The surface this binder covers is a patchwork of helix, strand and loop, where prolines, tyrosines and other hydrophobic side chains sit alongside serines and an arginine. It belongs to a Leptospira transcriptional regulator, the AbiEi antitoxin of a type IV toxin-antitoxin system.

Target sequence: MYKTHQLVMEELSFYSAPKAKLSKMIKSNEIIHLKRGVFLDKNDTSYSLFSIASVLYGPSYISFESALAHYGMIPERVKGITSAIYNKKKNKKYHTPIGDFYYFYLPKSAYPFGIVRKAEDGQGYLIATPEKAILDVIYKNSKLKGVNELREFLVEDKRIEDGMLSRLNKIEVTKLCPIYNQRQCLLLPKMLRKFYA

The starting minibinder, 76 residues long: MSEAQRLARAAEREIEKNPGISIGEIAEFILKQVNGSPEEIEKAVEEALKDEEKGKIPSQLANAFIVFYEQFKAQQ

Modelled complex:
């Protein structure tokens, strides 16, 4: 679990100079300083990367390849944690001692739907549903022109298994696809009807 | 302490009671606690975003304010 500055100072309170001790621990890599007020013990492996992602930069939720991998929809190829961000106009990337974190913007209208809360050992995080995660991926590829190209992109480029596409909730896809106001997102329900009915 | 912080602490207690609580249920809880005028809602959301940026409320709870606000606006 990550620790707050207050918790760290409480744990170091029996040292004569807790702030100096903390500085030494950071320099010696006994504790990792991710950002202002966010710390990890070097040997702590109980933390949730998904939970940390929204603490590091937000408001955000887990989506894209990280969400697809979480649902077993693509081969596990986690090179970093991928998140969607609220009301931003620039993507962000952070390199940290615990891994890389990528943040991609969406239209404000698309952010608040198709998100669920999960908890791992009391560490809460927000993650896209399978349907929302696919639409978030499609949103980023504005060059898609038709349903054949979309299927090829999802299956060949993103390596999503046909069985997983066939199991998407088509009612949910139909509700979600227009919230992006992008033509490529409207292709998904049409593609599912053509190839995965 | 801001209204957003007060609401966030109340929401944290609901999460402790029900660790599996959904983002929609958290949003509904917050709605019951906020004055229902559009101006009051927008102000609470703005406070939540500022407080989250400063580390004063958890990002998960700021997300609940955003989910509520954007869904509320979509119904206008």
């Amino acid at each position: 679990m990550y620790k707050t500055h207050q918790l760290v100072m409480e744990e170091l309170s029996f040292y004569s100079a807790p702030k100096a001790k903390l500085s030494k621990m950071i320099k010696s890599n006994e504790i990792i300083h991710l950002k202002r007020g966010v710390f990890l013990d070097k040997n702590d492996t109980s933390y949730s990367l998904f939970s940390i992602a929204s603490v590091l930069y937000g408001p955000s939720y887990i989506s894209f390849e990280s969400a697809l991998a979480h649902y077993g929809m693509i081969p596990e190829r986690v090179k970093g944690i991928t998140s969607a961000i609220y009301n931003k106009k620039k993507n962000k990337k952070y390199h940290t001692p615990i891994g890389d974190f990528y943040y991609f913007y969406l239209p404000k209208s698309a952010y608040p739907f198709g998100i669920v809360r999960k908890a791992e050992d009391g560490q809460g995080y927000l993650i896209a549903t399978p349907e929302k995660a696919i639409l978030d991926v499609i949103y980023k590829n504005s060059k898609l022109k038709g349903v054949n190209e979309l299927r090829e992109f999802l299956v060949e480029d993103k390596r999503i298994e046909d069985g997983m596409l066939s199991r998407l909730n088509k009612i949910e896809v139909t509700k979600l696809c227009p919230i992006y106001n992008q033509r490529q997102c409207l292709l998904l329900p049409k593609m599912l009807r053509k190839f995965y009915a | 302490m801001s209204e957003a912080q007060r609401l966030a602490r109340a929401a944290e207690r609901e999460i402790e009671k029900n660790p599996g609580i959904s983002i929609g249920e958290i949003a509904e809880f917050i709605l019951k606690q906020v004055n229902g005028s559009p101006e009051e809602i927008e102000k609470a959301v703005e406070e939540a975003l500022k407080d989250e940026e400063k580390g004063k409320i958890p990002s998960q709870l700021a997300n609940a304010f955003i989910v509520f606000y954007e869904q509320f606006k979509a119904q206008q």

Every structure and outcome here is a computed prediction, untested by experiment.

At the start, the binder's fourth helix makes most of the contacts, while a loop hydrogen bonds through its backbone to target Arg117. Each mutant is compared with the parent sequence, meaning the best design so far.

The first mutant changes glutamate 70 to aspartate. Predicted verdict: an impaired binder. On helix 4, Glu70 hydrogen bonds to target Tyr86 and rests against that ring and Pro112. Aspartate keeps the charge but may lack the reach, though the mutant has no reliable pose to confirm this.

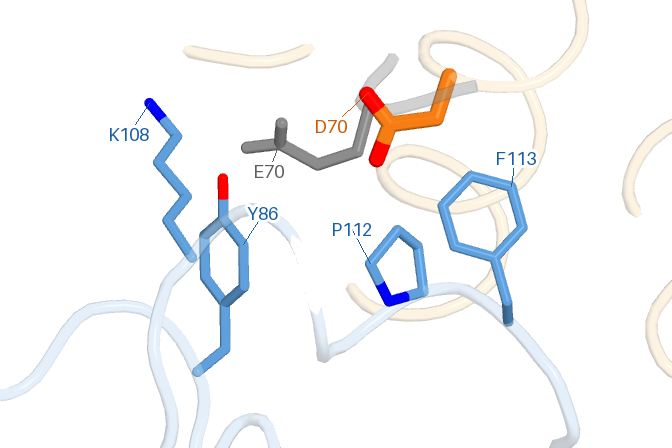
Glutamate 70 to aspartate, with the old side chain gray, the new one orange, and target Tyr86, Lys108, Pro112 and Phe113 blue. These views use one predicted model apiece and draw its polar contacts as dashes; the discussion ignores those that don't recur across predictions.

Here's the takeaway for isoleucine 23 to glutamate with glutamate 70 to lysine: predicted binding deteriorates sharply. Ile23, on helix 2, leans on target Leu126. Putting a charge at that greasy contact could hurt, as could reversing the charge at 70, but the mutant cannot be placed with confidence.

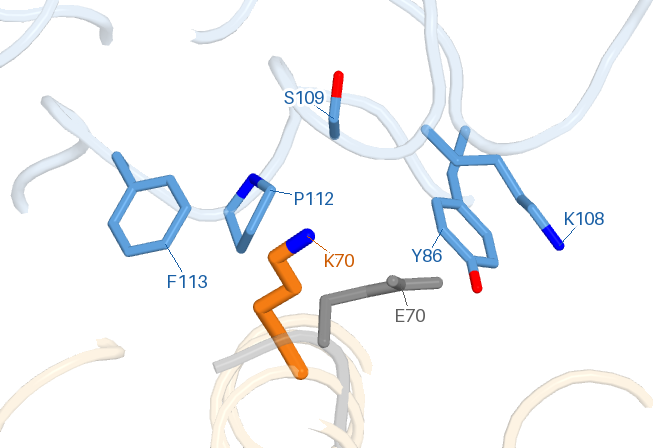
Glutamate 70 to lysine, laid onto the parent's pose beside target Tyr86, Lys108 and Pro112.

For glutamate 52 to isoleucine, the computed effect on binding is unfavorable. Glu52, on helix 3, only grazes target Ser54, Gly58 and Pro59, yet the mutant finds no dependable pose. Such faint contacts don't explain the loss.

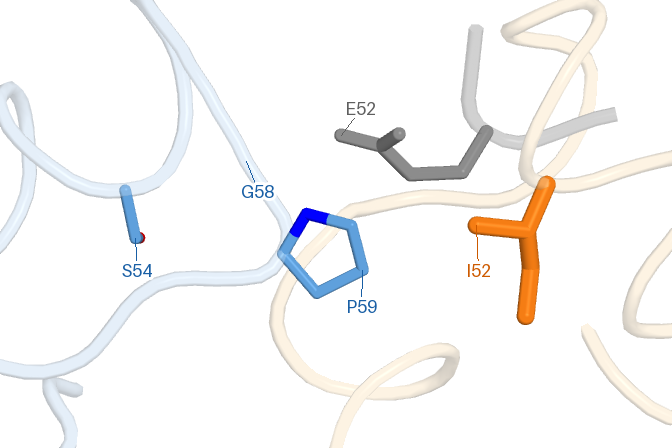
Glutamate 52 to isoleucine, near target Ser54, Gly58 and Pro59.

With isoleucine 21 to tyrosine and glutamine 71 to leucine, modelled affinity comes out far behind the parent sequence. The loop residue Ile21 makes a backbone hydrogen bond to target Arg117, while Gln71 on helix 4 bonds to the target's Pro112 backbone and touches Phe113. Leucine's side chain cannot make that bond, but the new pose is uncertain and either edit could be responsible.

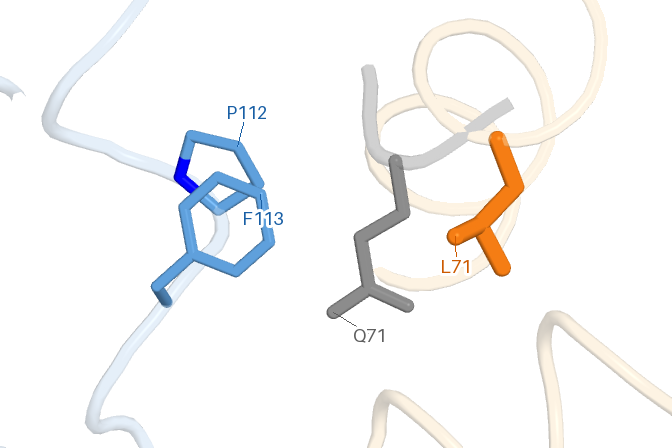
Glutamine 71 to leucine, beside target Pro112 and Phe113.

Changing glutamate 52 to leucine and lysine 73 to tryptophan is expected to weaken the complex greatly. Lys73, on helix 4, sits near the like charge of target Lys108. Any relief from removing that repulsion seems to be outweighed, and no trustworthy pose shows how.

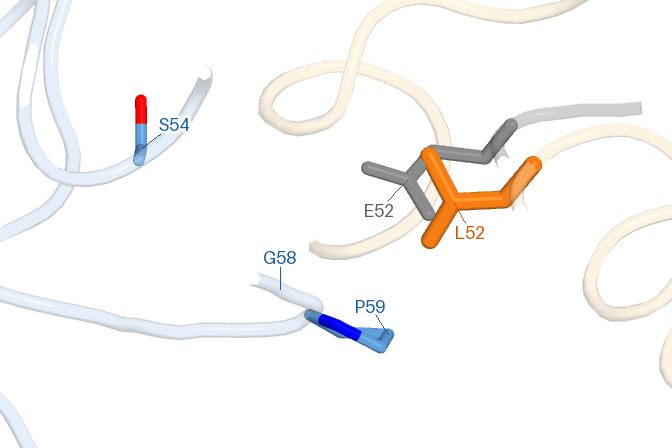
Glutamate 52 to leucine, near target Ser54, Gly58 and Pro59.

Next come alanine 10 to phenylalanine and isoleucine 23 to alanine. Computed verdict: a poorer binder. Ala10, on helix 1, has no lasting target contact. Trimming Ile23 probably sacrifices packing against target Leu126, although the pose is unresolved and the added ring could also contribute.

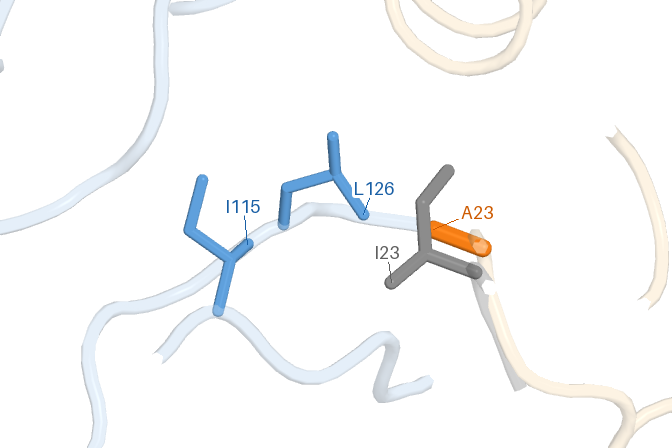
Isoleucine 23 to alanine, beside target Ile115 and Leu126.

The takeaway for isoleucine 23 to leucine with serine 59 to asparagine: predicted binding improves greatly. Leu23 keeps target Leu126 and also reaches Ile115. On helix 4, Ser59 bonds to the backbone of target Ser54, whereas the longer Asn59 rests on Ser54 and bonds to the target's Ser60 backbone. Binder Glu52 also settles against target Gly58 and Pro59. Both new shapes plausibly fit the target's strands better, and the edits go forward together.

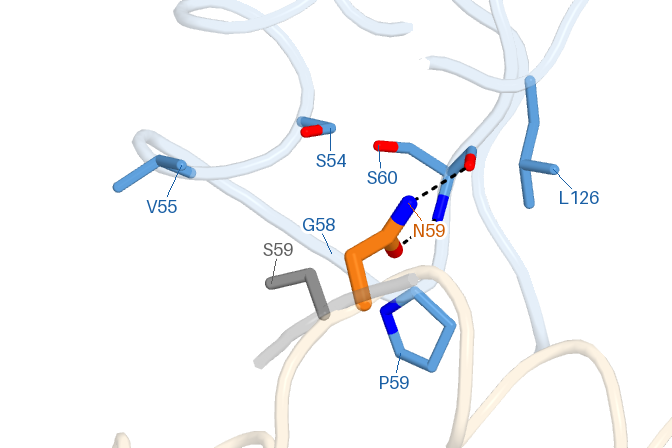
Serine 59 to asparagine, among target Ser54, Pro59 and Ser60.

For glycine 20 to serine with isoleucine 21 to methionine, the modelled effect is strongly unfavorable. In this binder loop, position 20 still brushes target Arg117 and position 21 keeps its backbone bond, so the contacts offer no explanation. Perhaps the loop needs a backbone shape that glycine adopts more easily.

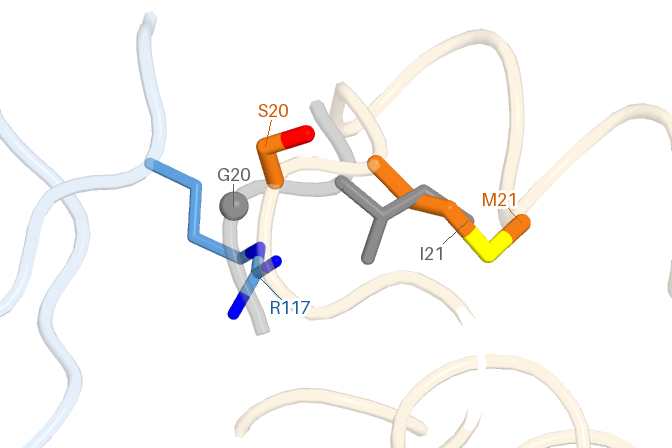
Glycine 20 to serine and isoleucine 21 to methionine, beside target Arg117.

With isoleucine 66 to threonine, predicted affinity comes out far behind. Ile66, on helix 4, nestles among target Pro59, Tyr86 and Tyr111. Threonine loses Tyr111, and binder Glu52 slips off target Gly58 and Pro59. A smaller, polar side chain seems a poor match for this cluster of rings.

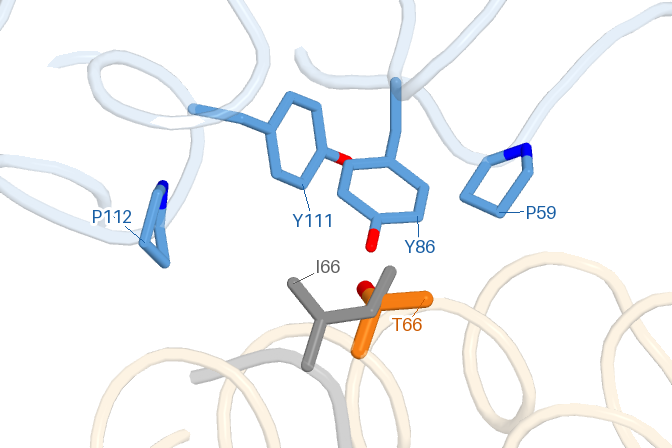
Isoleucine 66 to threonine, among target Pro59, Tyr86, Tyr111 and Pro112.

Changing glutamine 60 to glutamate is expected to strengthen the complex. Gln60, on helix 4, hydrogen bonds to target Arg117 and touches Gly124 and Leu126. Glu60 instead lies against Arg117 and forms a salt bridge, while binder Leu23 and Ile26 close in on the same arginine. Pairing opposite charges likely drives the gain, and the edit is kept.

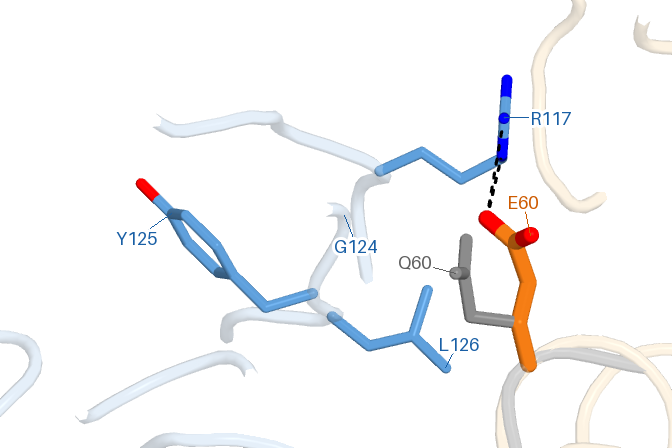
Glutamine 60 to glutamate, with target Arg117, Gly124 and Leu126.

Another mutant combines isoleucine 21 to methionine with valine 45 to leucine. Predicted verdict: an improved binder. Met21 preserves the backbone bond to target Arg117, and Leu45 on helix 3 just reaches target Tyr86, where valine has no stable contact. Both edits stay, with the credit undivided. Methionine is evidently tolerated here, which casts suspicion on Ser20 in the earlier pairing.

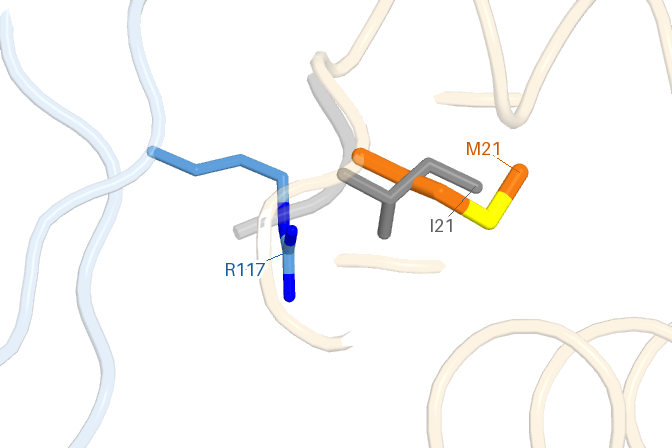
Isoleucine 21 to methionine, beside target Arg117.

Here's the takeaway for glutamate 52 to leucine with tyrosine 69 to arginine: computed binding deteriorates badly. Leu52 holds target Pro59 but loses Gly58, and Arg69 on helix 4 newly skims target Tyr86. Binder Leu49 leaves target Pro59 and Tyr86, and binder Glu70 loses its bond to that tyrosine. These losses appear to outweigh contacts gained elsewhere.

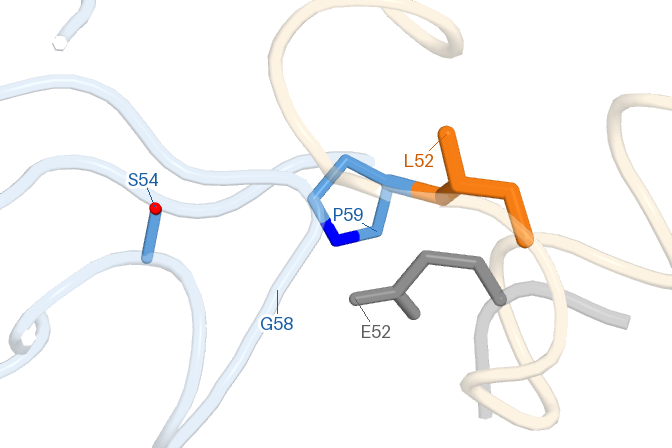
Glutamate 52 to leucine, with target Ser54, Gly58 and Pro59.

For asparagine 59 to histidine with alanine 62 to leucine, the predicted effect is strongly unfavorable. His59 touches target Val55 in place of the Ser54 contact and Ser60 backbone bond. Ala62 sits against target Pro59, but Leu62 finds no steady partner. This stretch of helix 4 may have little room for bulk.

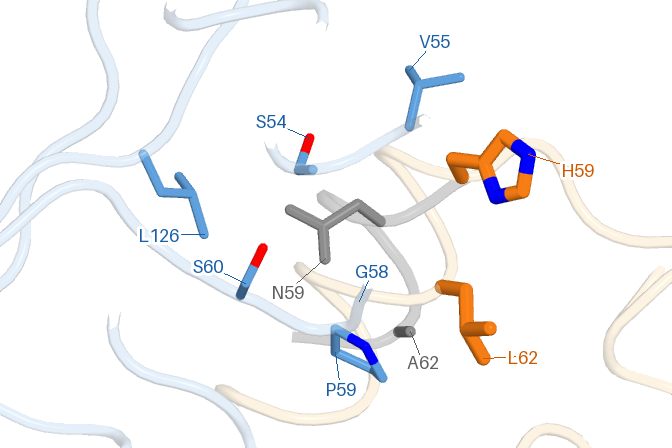
Asparagine 59 to histidine and alanine 62 to leucine, near target Ser54, Val55, Pro59 and Ser60.

With glycine 36 to glutamine and phenylalanine 68 to methionine, modelled affinity comes out ahead. Neither position, in a loop and helix 4 respectively, engages the target steadily before or after. Binder Glu70 trades target Tyr86 for Phe113, and binder Gln71 loses its bond to target Pro112. The contacts leave the gain unexplained, but both edits join the parent sequence.

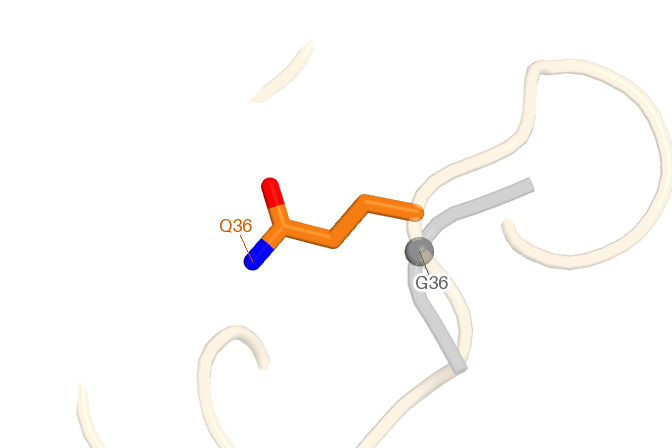
Glycine 36 to glutamine, with no target residue close enough to draw.

Changing glutamate 52 to proline and glutamate 70 to methionine is expected to weaken the complex severely. Met70 retains the packing against target Pro112 and Phe113, but Pro52 loses target Gly58 and Pro59, and binder Asn59 switches its hydrogen bond from target Ser60 to Ser54. Proline may distort helix 3, though its effect isn't isolated.

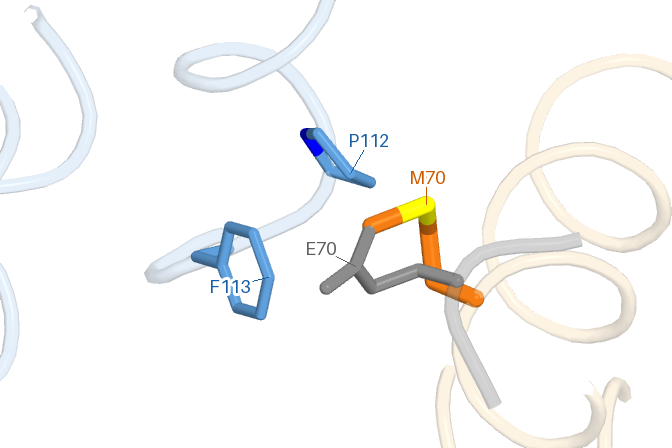
Glutamate 70 to methionine, beside target Pro112 and Phe113.

Now take leucine 45 to isoleucine. Computed verdict: a roughly equivalent binder. Both side chains only graze target Tyr86, so their branching probably matters little. The parent sequence keeps leucine.

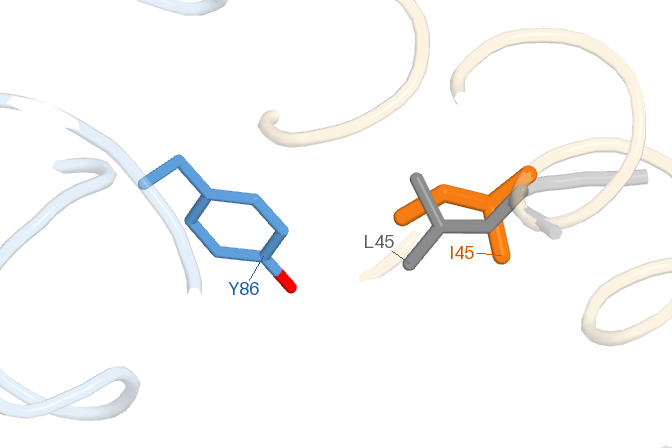
Leucine 45 to isoleucine, near target Tyr86.

The takeaway for isoleucine 66 to phenylalanine: predicted binding deteriorates steeply. Phe66 keeps target Tyr86 and Tyr111 but exchanges Pro59 for Pro112. Binder Leu49 and Ala62 also lose target Pro59, suggesting that the large ring pries its neighbors away.

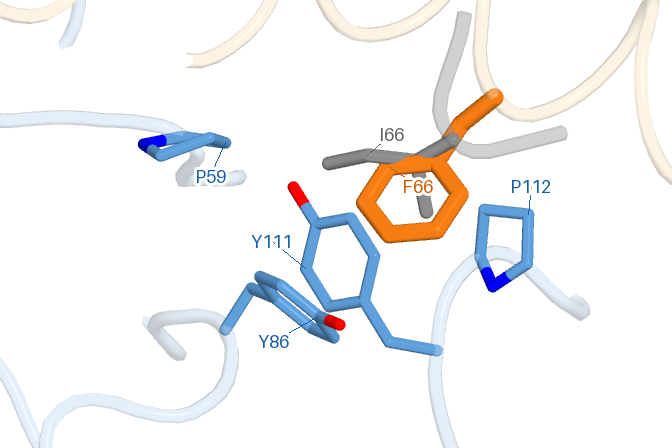
Isoleucine 66 to phenylalanine, among target Pro59, Tyr86, Tyr111 and Pro112.

The best design carries Met21, Leu23, Gln36, Leu45, Asn59, Glu60 and Met68. It is predicted to bind far better than the start, with a confidently modelled interface.

Final sequence: MSEAQRLARAAEREIEKNPGMSLGEIAEFILKQVNQSPEEIEKALEEALKDEEKGKIPNELANAFIVMYEQFKAQQ

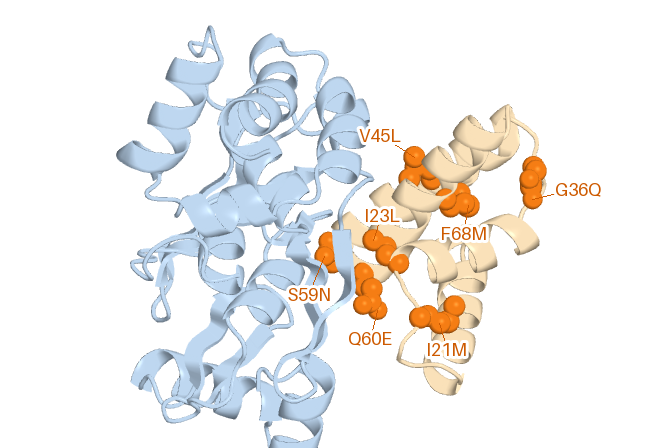
The final complex, with the target pale blue, the binder pale orange, and side chains that differ from the start as orange spheres.

The predictions favor a binder that surrounds target Arg117, with backbone hydrogen bonds from positions 19 and 21, a glutamate at 60, and packing from Ile26 and Leu23, which also covers target Ile115 and Leu126. They favor asparagines at 59 and 63 to bond with the target's Ser60 backbone. Around target Pro59 and the nearby tyrosines, they prefer a snug set of binder side chains: Leu49, Glu52, a small Ala62 and a medium, hydrophobic Ile66. Binder Glu70 extends the interface to target Pro112 and Phe113.

The clearest things to avoid are a small polar or large aromatic residue at 66, a shorter acid at 70, and isoleucine at 52. Paired edits argue more tentatively against leucine or proline at 52, a charged or tiny side chain at 23, extra bulk at 59 and 62, and replacing the binder's Gly20.